A binder for this Immunity protein 35 domain-containing protein has to fit a largely helical surface where oily and charged side chains lie close together. The chemical problem is to cover the former without leaving the latter short of water or polar partners. The structures here are modeled, and every effect on binding is a prediction drawn from them.

The target: MDQDIVMRARVMLLSANRRVVRGVEGLWIYRILTRVEPEAYGSKLAYVLVEASTSPLVRDLPERRMALLDEAVAVATALSPANPFRDKVLARALAAKRRELEGPPSAS

The starting nanobody, which is the first baseline: EVQLVESGGGLVQAGGSLRLFCAASGFTLSSLVMAWLRQAPGKRREWVALIFPDGNTLYADSVKDRFTISRDNAKNTVSLQMNSLKPEDTAIYFCARYLLTFIDLWGQGTQVTVSS

Numbering runs sequentially along each chain and follows no antibody scheme. All edits are to the binder.

The first trial combines T57Q and Y59W in CDR2 with L99F in CDR3. T57 grazes target R8, Y59 has no steady contact, and L99 brushes target L57 and L61. Against the baseline, predicted binding is far weaker. No reliable pose emerges. Every replacement is larger, so crowding is possible, but none can be singled out.

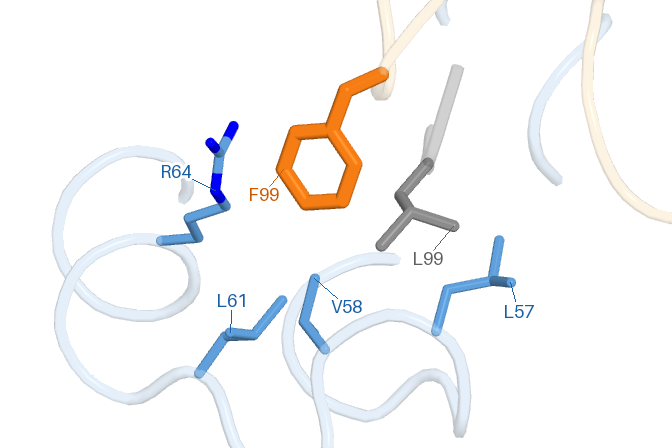
L99F near target L57, V58, L61 and R64, with the old side chain gray, the new one orange and target residues blue. Here and below, any dashes link polar atoms that lie close in one sampled model; a bond that most other predictions lack is treated as absent in the text.

Next come L32W and V33T in CDR1, with F102W in CDR3. L32 rests on target L57, V33 on target V24 and W28, and F102 on target V58 and R64. All told, the variant is predicted to bind more strongly, and it becomes the baseline. W32 keeps target L57, T33 only skims target V24, and W102 lies against target R64 and L68. In CDR2, N56 gains a hydrogen bond to target E25 as D54 loses its backbone bond there. Tryptophan's broad ring may suit the arginine and leucine, though the edits share the credit.

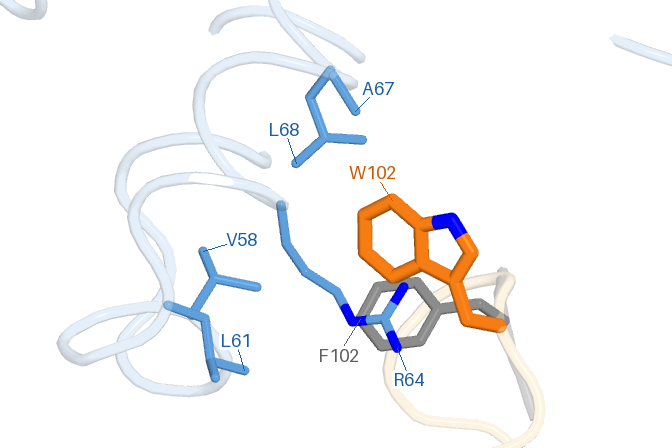
F102W with target V58, L61, R64, A67 and L68.

Consider Y98W, at a CDR3 tyrosine that lies against target W28. It worsens predicted binding sharply, leaving no dependable pose. The larger ring may be hard to accommodate in this particular sequence context.

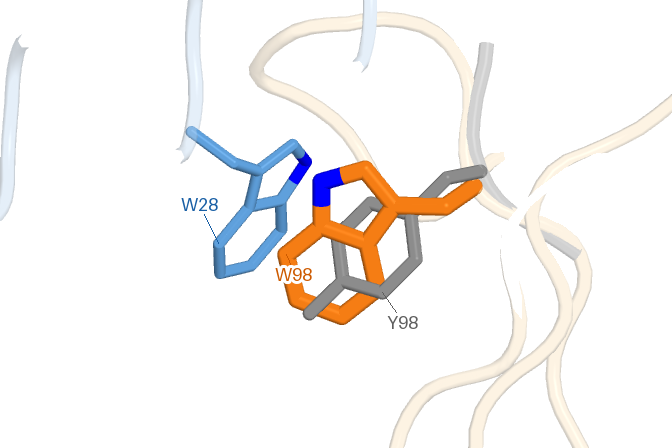
Y98W beside target W28, overlaid on the earlier design's pose.

F52M in CDR2 is paired with L100K in CDR3. F52 spans target M12, V24, E25 and W28, while L100 meets target L27 and L57. Relative to the baseline, the prediction is much weaker binding. The model finds no convincing placement. Losing a flat ring or putting a charge among leucines could each be responsible.

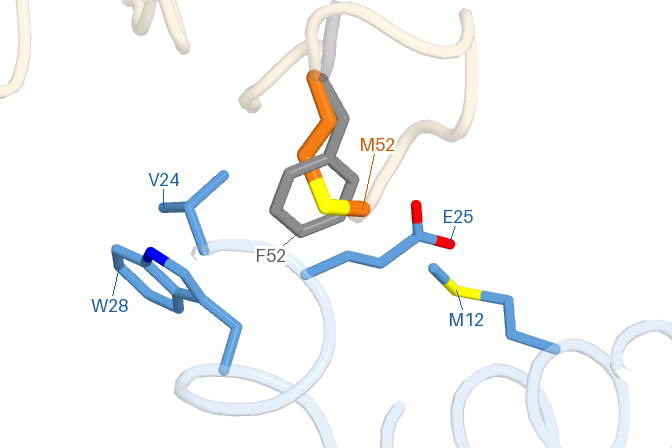
F52M with target M12, V24, E25 and W28, overlaid on the earlier design's pose.

W32Y changes the CDR1 residue that covers target L57. Overall, this variant is expected to bind more weakly. Tyrosine hardly reaches that leucine, and binder L58 loses its contact with target W28. The larger ring probably covers this oily spot better.

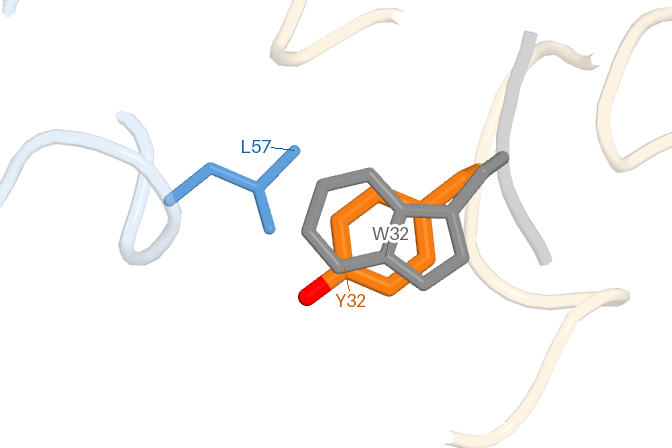
W32Y beside target L57.

Take F52K with W102N, replacing the ring over target M12, V24, E25 and W28 and the ring against target R64 and L68. The pair greatly worsens computed binding, and no pose is trustworthy. Lysine could in principle pair with target E25, but both edits surrender broad nonpolar surfaces, a likely cost.

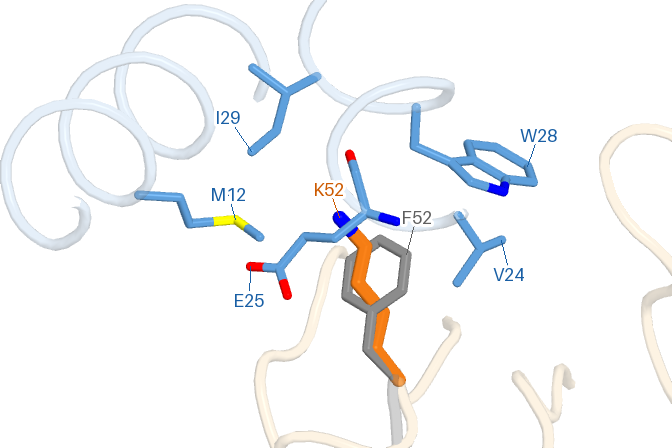
F52K with target M12, V24, E25, W28 and I29, overlaid on the earlier design's pose.

Y98D and L100V alter the CDR3 residues touching target W28 and target L27 and L57, respectively. Predicted binding, compared with the baseline, is far weaker. The complex has no well-defined arrangement. Aspartate is plausibly a poor partner for a tryptophan face, and valine may be too short.

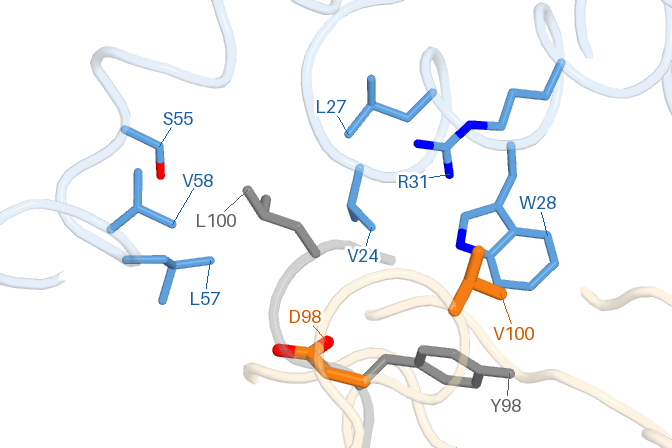
L100V and Y98D with target V24, L27, W28, R31, S55, L57 and V58, overlaid on the earlier design's pose.

D54P and Y59T both fall in CDR2, where D54 sits near the like charge of target E25 and Y59 grazes target I5. On balance, the variant binds more weakly in the model. P54 just touches target E25, and T59 brushes target R8. Removing a repulsion should help, so proline's backbone constraint or the lost tyrosine may outweigh that relief.

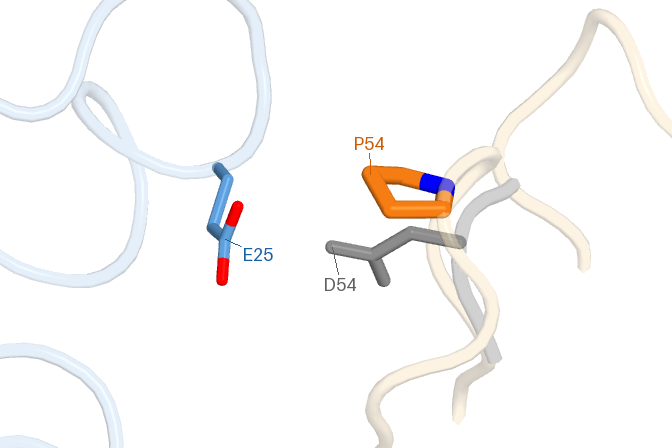
D54P beside target E25.

Now consider N56G. This CDR2 asparagine hydrogen-bonds to target R8 and E25 and leans on target M12. The edit worsens predicted binding. Glycine makes no steady contact, and binder T57 loses its backbone bond to target R8. An amide both donates and accepts hydrogen bonds, which probably suits a place between opposite charges.

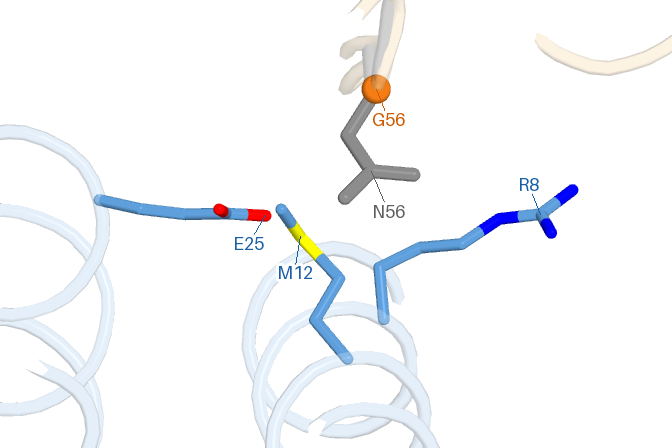
N56G with target R8, M12 and E25.

F52L, on its own, replaces the ring spanning target M12, V24, E25 and W28. Against the baseline, modeled binding is far weaker. Leucine retains target M12 and W28 but loses V24 and E25, and binder N56 no longer bonds to target E25. Hydrophobicity alone seems insufficient: the ring's shape and reach appear to matter.

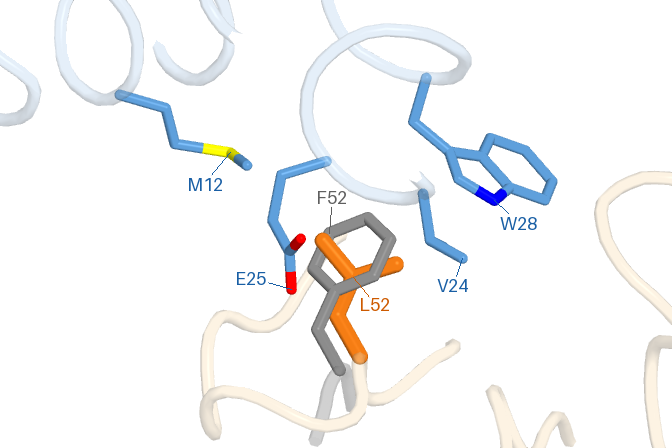
F52L with target M12, V24, E25 and W28.

N56K, Y98L and W102E arrive together. N56 contacts target R8, M12 and E25, Y98 meets target W28, and W102 covers target R64 and L68. Altogether, the variant is predicted to bind much more weakly. No credible pose results. Each new charge has an opposite charge nearby, but any attraction may be outweighed by the lost rings or by lysine's nearness to target R8.

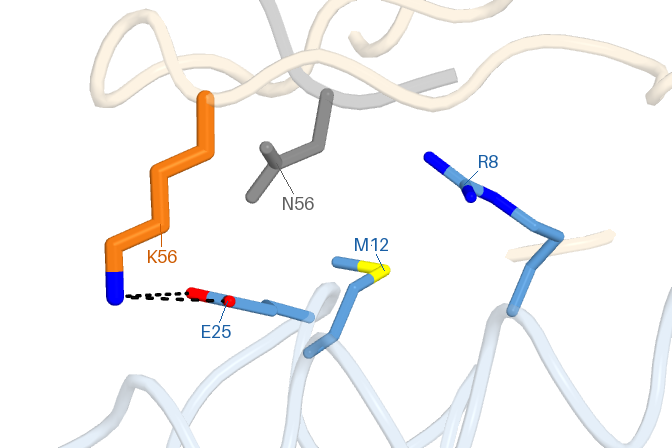
N56K with target R8, M12 and E25.

Take F52Y and L99Y, at the ring over target M12, V24, E25 and W28 and the leucine against target L57. Together they cut predicted binding severely, with no settled pose. A hydroxyl may fit poorly at the former site, or a bulky ring at the latter; the trial cannot separate them.

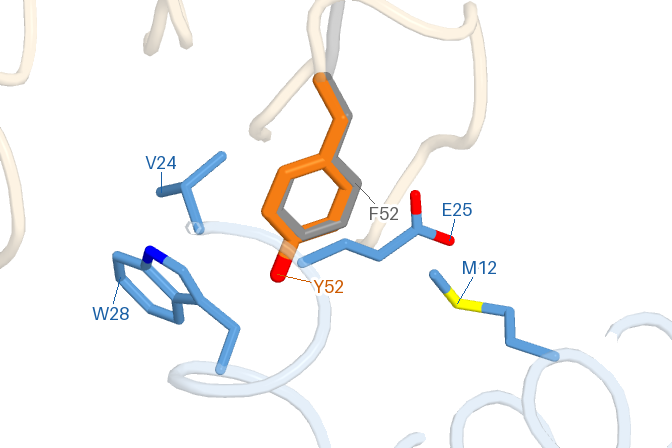
F52Y with target M12, V24, E25 and W28, overlaid on the earlier design's pose.

P53S changes a CDR2 proline that has no steady hold on the target. Compared with the baseline, predicted binding is stronger, and the edit is carried forward. Serine makes no steady contact either, so contacts do not explain the gain. A less constrained backbone might help the neighboring F52 settle.

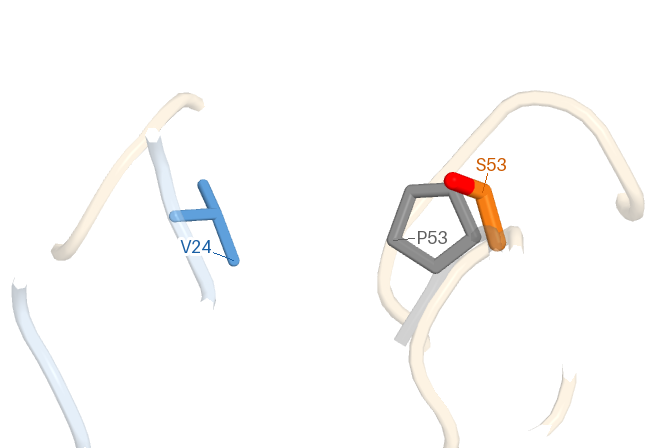
P53S near target V24.

T33H in CDR1 accompanies T57I in CDR2. T33 now rests on target V24, and T57 forms a backbone hydrogen bond to target R8. All told, the variant is expected to bind far more weakly. Its placement is unresolved. Isoleucine retains the backbone groups needed for that bond, so added bulk at either position is a plausible cause.

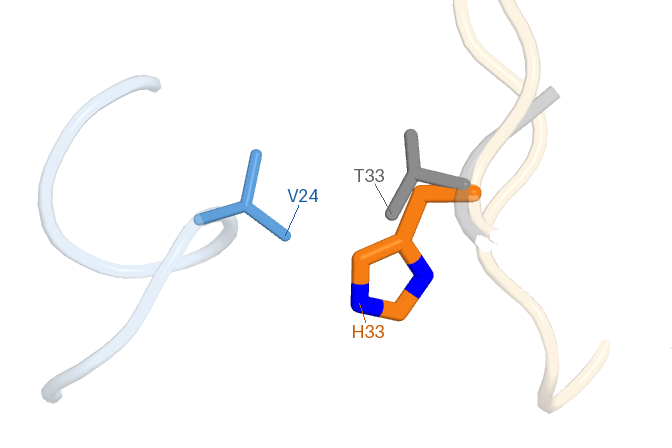
T33H beside target V24.

Consider Y98W together with I103V, both in CDR3. Y98 lies against target W28, while I103 has no steady target contact. The pair improves predicted binding and becomes the baseline. W98 stays on target W28, L100 gains target L27 and A52, and T101 gains target L68 while losing its hydrogen bond to target R31. Y98W fared badly earlier, so context evidently matters. The smaller V103 may make room for the ring, but S53 is also new since then.

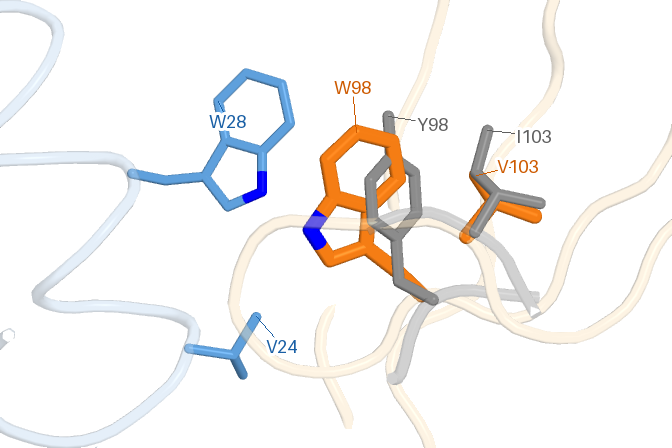
Y98W and I103V with target V24 and W28.

L100D and W102A replace the leucine against target L27 and A52 and the tryptophan over target V58, R64 and L68. Versus the baseline, computed binding is far weaker. No pose can be assigned with confidence. Burying an acid in an oily patch and stripping away a large ring are both likely to be costly.

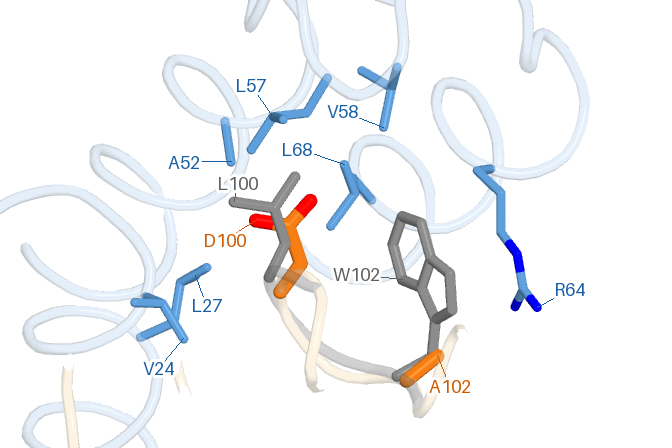
L100D and W102A with target V24, L27, A52, L57, V58, R64 and L68, overlaid on the earlier design's pose.

The best design therefore carries L32W, V33T, P53S, Y98W, F102W and I103V. It has a confidently modeled interface and is predicted to bind far better than the start.

Its sequence: EVQLVESGGGLVQAGGSLRLFCAASGFTLSSWTMAWLRQAPGKRREWVALIFSDGNTLYADSVKDRFTISRDNAKNTVSLQMNSLKPEDTAIYFCARWLLTWVDLWGQGTQVTVSS

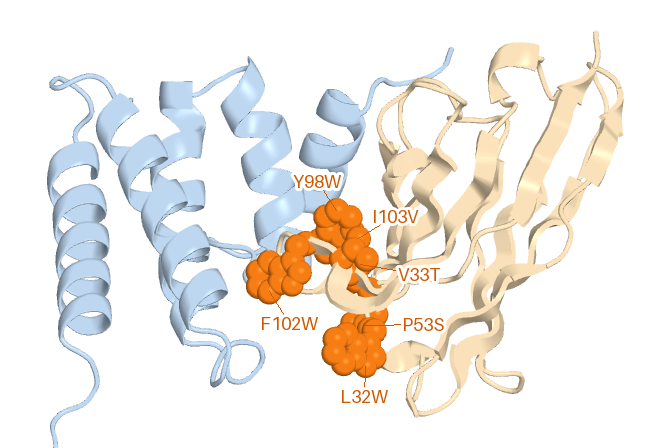
The final complex, with the target pale blue, the binder pale orange and side chains that differ from the start as orange spheres.

The predictions favor a binder that surrounds target W28 with nonpolar side chains, here W47, L50, F52, L58 and W98. Binder position 52 is best served by phenylalanine, which also reaches target M12, V24 and E25. Tryptophan at 98 is favored only in the company of S53 and V103. Further along CDR3, the models favor leucine at 100 against target L27 and A52, and a large aromatic at 102 over target V58, R64 and L68, although these positions were only edited alongside others.

At the polar edge, they favor the amide of binder N56 beside target E25, with the backbone of binder T57 bonding to target R8. Serine is preferred to proline at binder position 53, and tryptophan to tyrosine at 32, though neither is a steady contact in the final model. The predictions argue against shrinking binder F52 or N56 and, less cleanly, against trading the binder's nonpolar contacts for charges, even where an opposite charge lies close by.